Engineer: The target is an acyl-CoA thioesterase from Micrococcus: MSAQAFECTIPVRWSDQDANGHVNNARVVTLLEELRIAAYLDWLDSTPDAGLPRVVRSLSVDFRRPVHHRRALTGRLWISRIGTSSFVVEHLLLQDGAPAVAAEATVVQLEPDHSRARPLEAELRGILEAAHRPGITAAAAAEDETAPTA

The starting minibinder is: SAEDLREELAQYLIMYRQKAGRILRRRGAEDIDARVDRVMARLEAEIARIVAGAEELTDEIVDRMEAAFKEVMREHLAQ

Co-folded model of the target and the binder:
């Protein structure tokens, strides 16, 4: 666990569950978005209204274990890659100390009118660099959490 | 049930405590633990009123809890 990785508790609502008492996959995607929003608010609080639009271009989700309601998730989030106009967000959701969901999102900075991508601003790039763990993916981190002790 | 409500509410209180701590640390505050305790004491009193008589945390109740957190934080930071 890196000192640069964002971490928070994500409540799991009773209403999020399916008929089997597990959070359905669509709701998990919503929880991943909430984790990103929490991280952005934490990172960008100095000028929250100056932000340019950002969109998720792609999202890959590995549902490793069912997520149970009424037990909080620990969300961890870091950056694995920083490009000119984009960056890759790694998400790890743990429940009861075990990885339940690993996800990767490619996020693109857009012009204010949403017409095209634009280079990341220096302030945002600096924040992303502080959270940057080059090449460390959520999937790899999840395997380390579940690997037998060497 | 009342036990279900308490368990779900506990998750939110943990989240709010963490959020308060992060906000205060980023503002360069000293005595962060003590300040978080004061924020949480205020917030828990407000939340107790918000959830009084409730059987579950509806989306409306959750929205009210979030508004309470923002107000308590605003007042605390204005001191």
């Amino acid at each position: 666990m890196s000192a640069q990785a964002f971490e928070c508790t994500i409540p799991v609502r009773w209403s999020d569950q399916d008929a089997n008492g597990h959070v359905n996959n669509a709701r998990v995607v919503t929880l991943l978005e909430e984790l990103r929003i929490a991280a952005y608010l934490d990172w960008l609080d100095s000028t929250p209204d100056a932000g340019l639009p950002r969109v998720v271009r792609s999202l890959s989700v590995d549902f490793r274990r069912p997520v149970h309601h009424r037990r909080a998730l620990t969300g961890r989030l870091w950056i694995s890659r920083i490009g000119t106009s984009s960056f890759v967000v790694e998400h790890l959701l743990l429940q009861d100390g075990a990885p339940a969901v690993a996800a990767e999102a490619t996020v693109v900075q857009l012009e204010p009118d949403h017409s095209r991508a634009r280079p990341l601003e220096a302030e945002l790039r600096g924040i992303l660099e502080a959270a940057h763990r080059p090449g460390i993916t959520a999937a790899a981190a999840a395997e380390d959490e579940t690997a037998p002790t060497a | 049930s009342a036990e279900d409500l308490r368990e779900e509410l506990a998750q939110y209180l943990i989240m709010y405590r963490q959020k308060a701590g992060r906000i205060l640390r980023r503002r360069g505050a000293e005595d962060i633990d003590a300040r978080v305790d004061r924020v949480m004491a205020r917030l828990e009193a407000e939340i107790a009123r918000i959830v009084a008589g409730a059987e579950e945390l509806t989306d409306e109740i959750v929205d009210r809890m979030e508004a309470a957190f923002k107000e308590v934080m605003r007042e605390h930071l204005a001191q």

Analyst: All structures and binding outcomes here are computed, and none has been confirmed by experiment.

Engineer: What do Tyr12Met and Arg26Lys, in the binder's first helix, do to binding?

Analyst: They are predicted to impair it. Neither this design nor the start has a reliable placement on the target, so contacts cannot explain why.

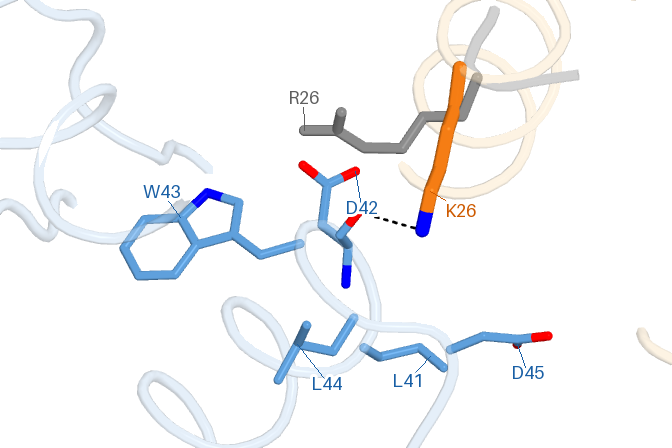
Arg26Lys is shown near target Leu41 to Asp45, with the old side chain gray, the new one orange and target residues blue. Dashes in these pictures mark polar contacts in a single prediction; the text goes by what most predictions agree on, which may be fewer bonds.

Engineer: With Arg26Leu and, in the third helix, Asp59Thr, does the binder bind more or less avidly than the start?

Analyst: Less avidly, by prediction. Two charges are removed, and the binding position stays uncertain.

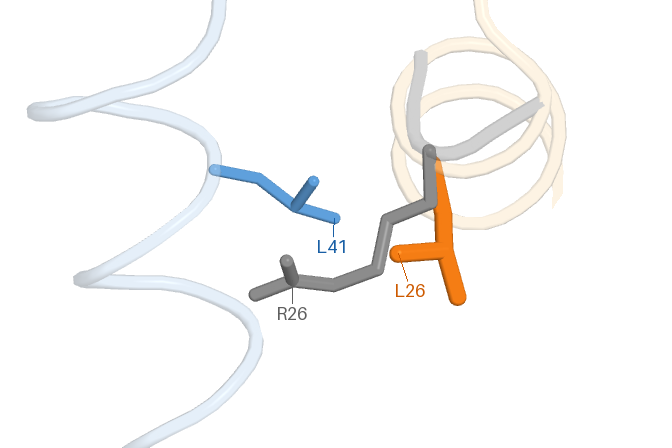
Arg26Leu is shown near target Leu41, with the old binder overlaid on the new pose.

Engineer: Is binding preserved, improved or reduced by Met15Lys in the first helix and Leu57Arg in a loop?

Analyst: Reduced, in the prediction. Both replace hydrophobic side chains with positive ones, but there is no dependable interface to interpret.

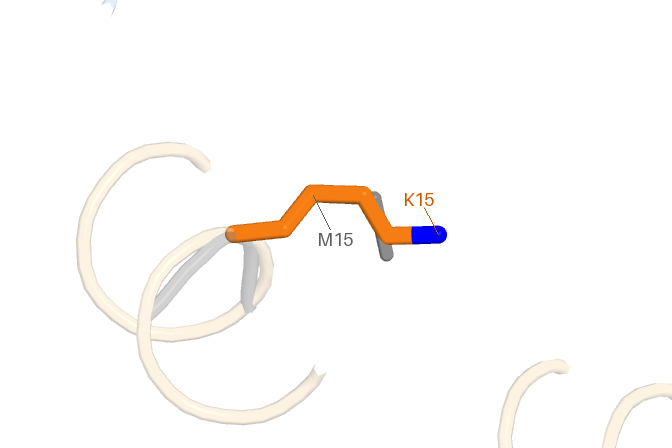
Met15Lys is shown with no target residue close enough to draw.

Engineer: Would a design with Arg26Asp and third-helix Val62Asp bind less well?

Analyst: Yes, it is expected to. It is more acidic and still has no clear docking position.

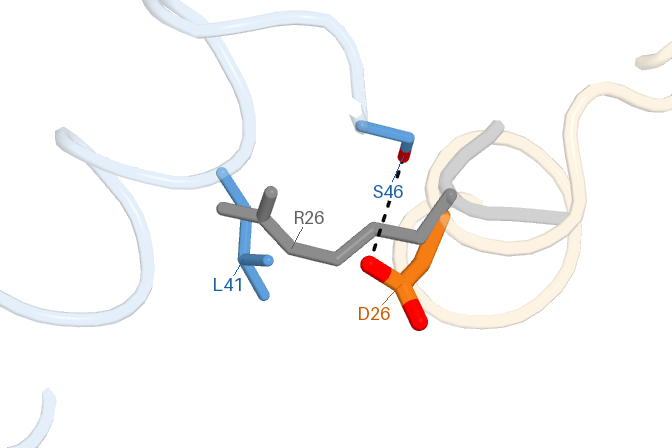
Arg26Asp is shown near target Leu41 and Ser46, with the old binder overlaid on the new pose.

Engineer: Does the binder bind better with Thr58Ser?

Analyst: No, predicted binding is about the same. This loop residue loses only a methyl group, and placement remains unresolved.

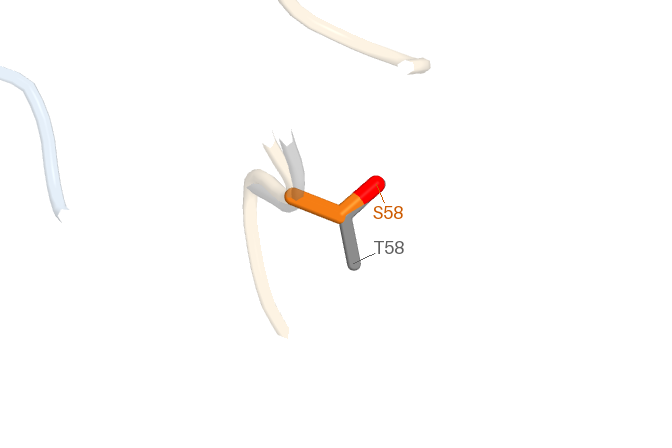
Thr58Ser is shown with no target residue close enough to draw.

Engineer: Explain what Asp4Trp and Arg22Lys, both in the first helix, do to binding.

Analyst: They impair predicted binding, again without trustworthy contacts to suggest a cause. The start remains the best design so far.

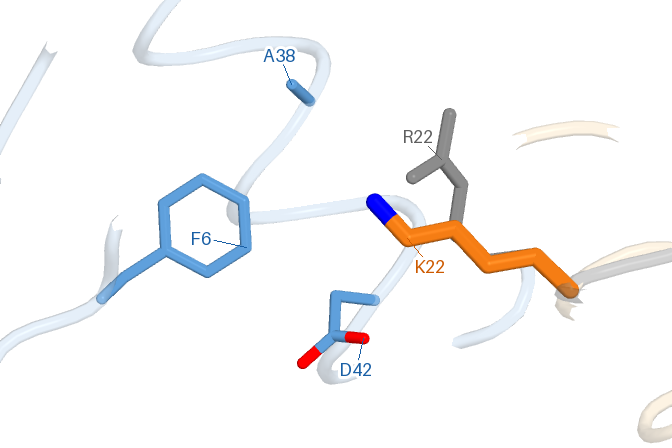
Arg22Lys is shown near target Phe6, Ala38 and Asp42, with the old binder overlaid on the new pose.

Engineer: Is binding more or less avid with Asp4Glu and Glu8Ile in that helix?

Analyst: More avid, by prediction, and both are carried forward. The binder now takes a definite position, with its Ile8 against the target's loop residues Val12 and Arg13, and its Glu4 grazing target His69. Isoleucine may suit that loop by offering a nonpolar surface in place of a charge, though neither replacement is isolated.

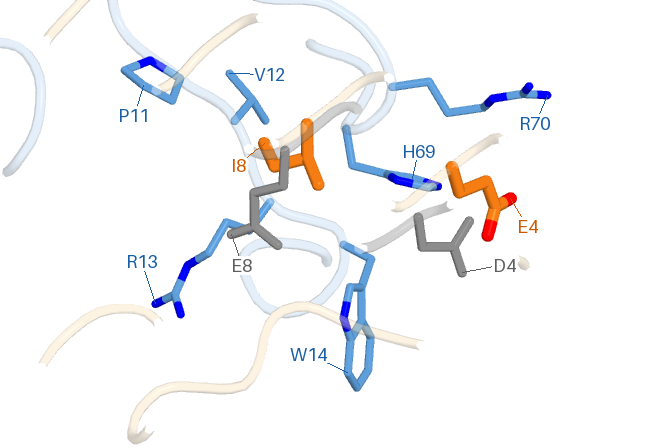
Glu8Ile and Asp4Glu are shown with target Pro11 to Trp14, His69 and Arg70.

Engineer: Is binding preserved, improved or reduced after Glu7Asp and Gln11Met, also in the first helix?

Analyst: Greatly reduced, in the prediction, and the placement becomes uncertain. Binder Glu7 makes a salt bridge with target Arg70, while binder Gln11 lies against target Pro11, Arg71 and Ala72 and hydrogen-bonds to the Val12 backbone. Aspartate may be too short, and methionine cannot donate that hydrogen bond. Either could be responsible.

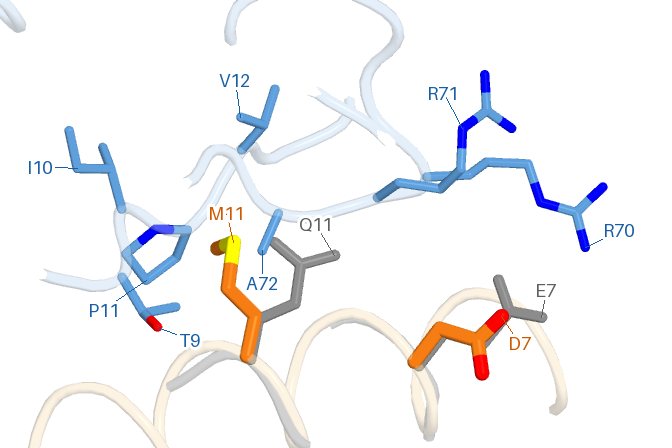
Gln11Met and Glu7Asp are overlaid on the earlier pose, near target Thr9 to Val12 and Arg70 to Ala72.

Engineer: Would Arg26Asp alone bind less well than the best design so far?

Analyst: Yes, far less well, by prediction. Binder Arg26 rests against target Asp45 and forms a salt bridge with it, whereas the aspartate design has no settled position. An acid facing this acidic patch probably turns attraction into repulsion.

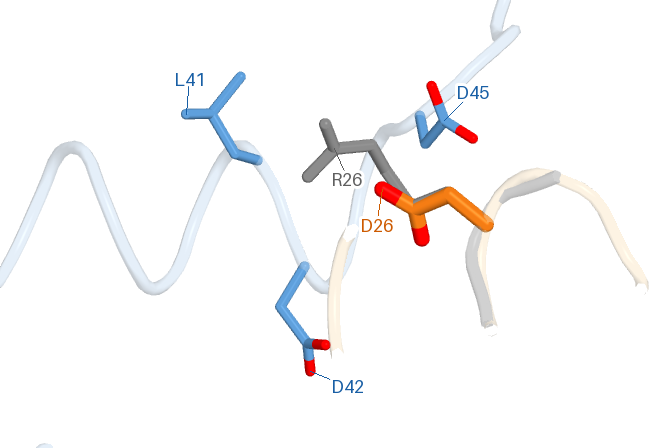
Arg26Asp is overlaid on the earlier pose, near target Leu41, Asp42 and Asp45.

Engineer: Does the binder bind better with Glu7Lys?

Analyst: No, predicted binding is worse. The salt bridge to target Arg70 gives way to an uncertain placement, plausibly because lysine brings one positive charge up to another.

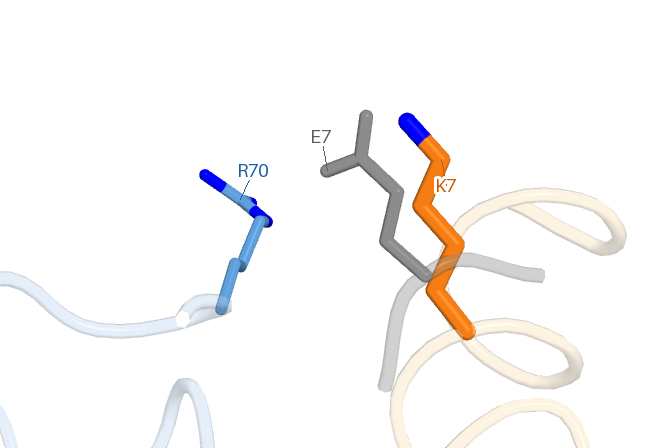
Glu7Lys is shown with target Arg70.

Engineer: What do Lys19Ile and Arg22Asn, in the first helix, do to binding?

Analyst: They greatly enhance predicted binding, and both are kept. Binder Lys19 has no consistent partner, but Ile19 nestles against Ala38, Leu41 and Asp42 on a target helix. Binder Arg22 lies against target Phe6 and Asp42, while Asn22 keeps the Asp42 contact and adds a hydrogen bond to it.

The binder also shifts. Its Glu4 reaches target Trp14, its Ile23 meets target Asp42 and Asp45, and its Gln11 leaves target Ala72. Covering a largely nonpolar patch beside a hydrogen bond probably helps, but the credit belongs to the pair.

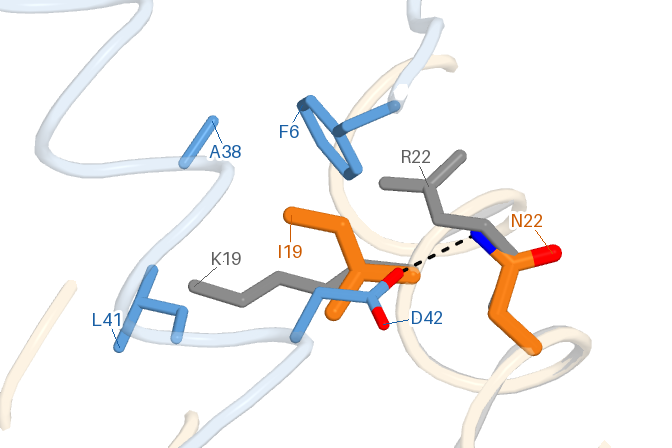
Arg22Asn and Lys19Ile are shown with target Phe6, Ala38, Leu41 and Asp42, with the old binder overlaid on the new pose.

Engineer: Is binding more or less avid with Glu4Ile and Asp59Gly?

Analyst: About equally avid, by prediction, so neither is kept. Binder Ile4 touches target Trp14 as Glu4 does. Binder Asp59's salt bridge to target Arg13 dwindles to a faint contact with glycine, and binder Ile8 loses target Pro11 and Val12. That bridge seems dispensable here, unless Ile4 compensates.

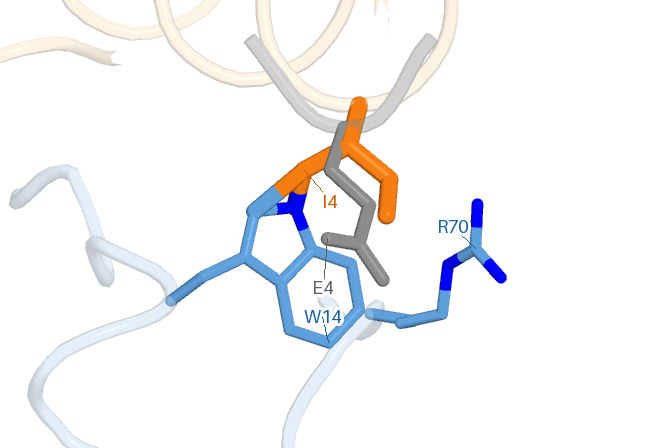
Glu4Ile is shown with target Trp14 and Arg70.

Engineer: Is binding preserved, improved or reduced by Tyr16Trp in the first helix?

Analyst: Reduced, in the prediction. Both rings only brush target Leu41, so the contacts don't explain the drop.

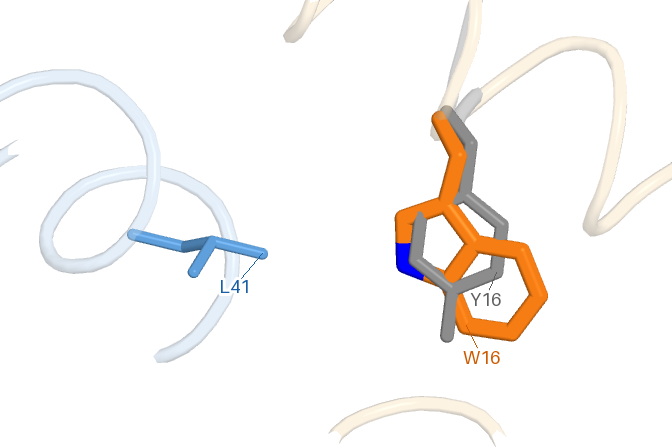
Tyr16Trp is shown with target Leu41.

Engineer: Would a design with Met15Ser and Asp59Met bind less well?

Analyst: Yes, it is expected to bind far less well, and its placement is unreliable. Binder Met15 covers Cys8 and Thr9 on a target strand, plus nearby Pro11, and serine is probably too small and polar to do so. The Asp59 bridge to target Arg13 goes too. Its earlier loss was tolerated, which points toward Met15Ser, but Met59 could do harm of its own.

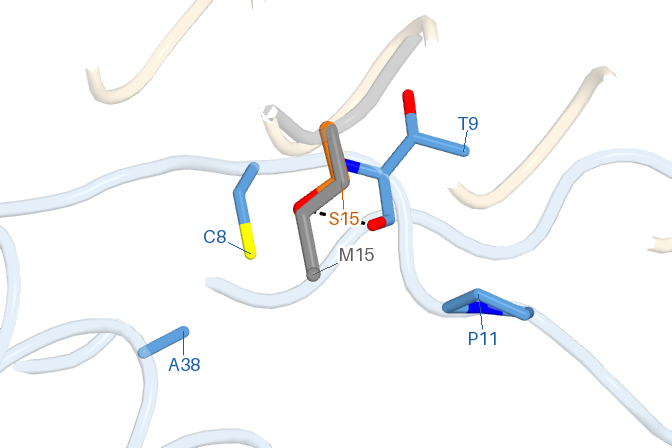
Met15Ser is shown with target Cys8, Thr9, Pro11 and Ala38.

Engineer: Does the binder bind better with Asn22Phe?

Analyst: No, predicted binding is worse. The ring touches target Phe6, Glu7 and Asp42, but cannot make asparagine's hydrogen bond to Asp42, and binder Ile23 loses target Asp45. A polar partner for Asp42 appears to matter more than broader contact.

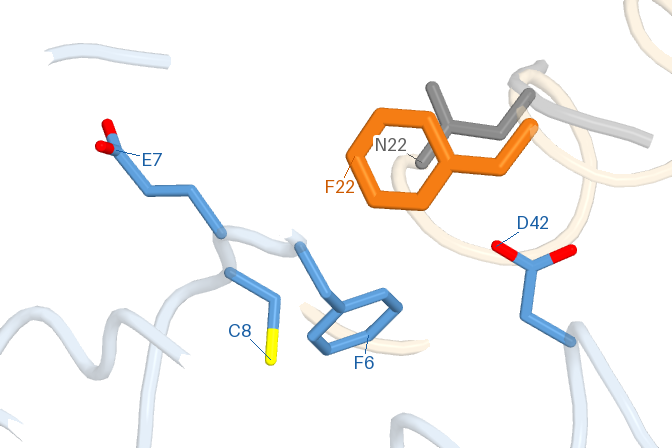
Asn22Phe is shown with target Phe6, Glu7, Cys8 and Asp42.

Engineer: Explain what Val62Ala and Lys70Arg, in the third helix, do to binding.

Analyst: They leave predicted binding about unchanged and are not kept. Binder position 62 loses a marginal contact with target Arg13, which binder Leu57 now touches. At binder position 70, arginine leans on target Leu41 as lysine does, presumably because both have long aliphatic stems.

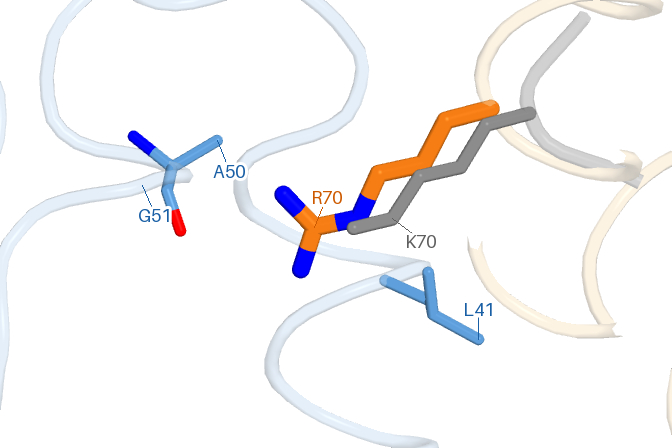
Lys70Arg is shown with target Leu41, Ala50 and Gly51.

Engineer: Is binding more or less avid with Ile23Tyr in the first helix?

Analyst: Less avid, by prediction. Binder Ile23 sits against target Asp42 and Asp45, whereas tyrosine meets target Leu44 instead. Binder Asn22 also loses its contact and hydrogen bond with Asp42, suggesting that the bulky ring disturbs its neighbor's fit.

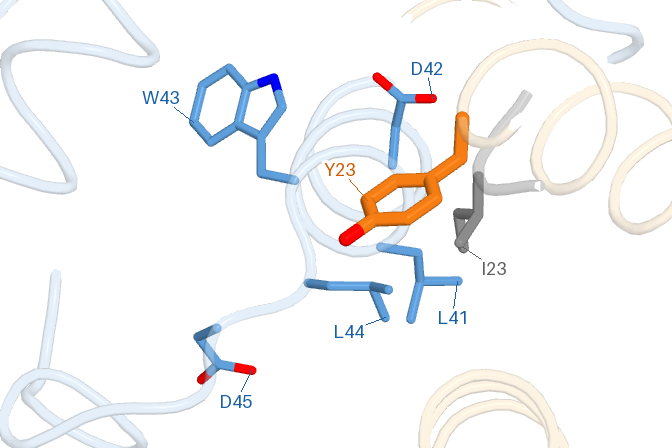
Ile23Tyr is shown with target Leu41 to Asp45.

Engineer: Is binding preserved, improved or reduced by Glu66His in the third helix?

Analyst: Improved, in the prediction, and it is kept. Binder Glu66 only skims target Ile37, while His66 hydrogen-bonds to target Glu34 and rests on Ile37 and Leu41. Histidine probably suits this mixed surface because it removes a negative charge near an acid, donates a hydrogen bond and lays a ring against nonpolar side chains.

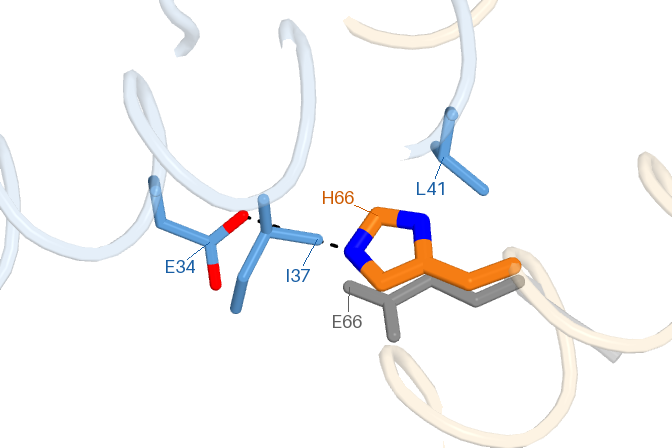
Glu66His is shown with target Glu34, Ile37 and Leu41.

Engineer: Which design is best overall?

Analyst: The one carrying Asp4Glu, Glu8Ile, Lys19Ile, Arg22Asn and Glu66His. It is predicted to bind far better than the start, with a confidently modelled interface: SAEELREILAQYLIMYRQIAGNILRRRGAEDIDARVDRVMARLEAEIARIVAGAEELTDEIVDRMHAAFKEVMREHLAQ

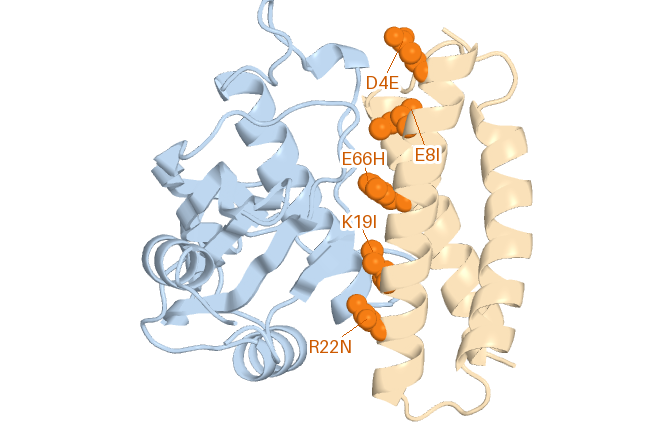
The final complex is shown with the target pale blue, the binder pale orange and side chains that differ from the start as orange spheres.

Engineer: What does this target want from a binder?

Analyst: The predictions favor a first helix with nonpolar contacts flanked by complementary charges. Binder Ile8 covers the target's Pro11 to Arg13 loop, Met15 covers target Cys8 and Thr9, and Ile19 covers target Ala38, Leu41 and Asp42. Binder Gln11 and Tyr12 also touch target Pro11, and binder Gln18 hydrogen-bonds to target Thr9, a contact not probed by any replacement.

At one end, binder Glu4 and Glu7 pair with target Arg70, although position 4 appears more tolerant. At the other, the target's acids favor hydrogen-bond donors and positive charges. Binder Asn22 and Arg26 engage Asp42 in the final model, Arg27 pairs with Asp45, and Ile23 fits against both acids. From the third helix, His66 serves target Glu34, Ile37 and Leu41, while Asp59's bridge to target Arg13 looks less essential.

The predictions disfavor reversing the charge at binder positions 7 or 26, tryptophan at 16, bulky aromatic rings at 22 or 23 and, less certainly, small or charged polar side chains in place of Met15.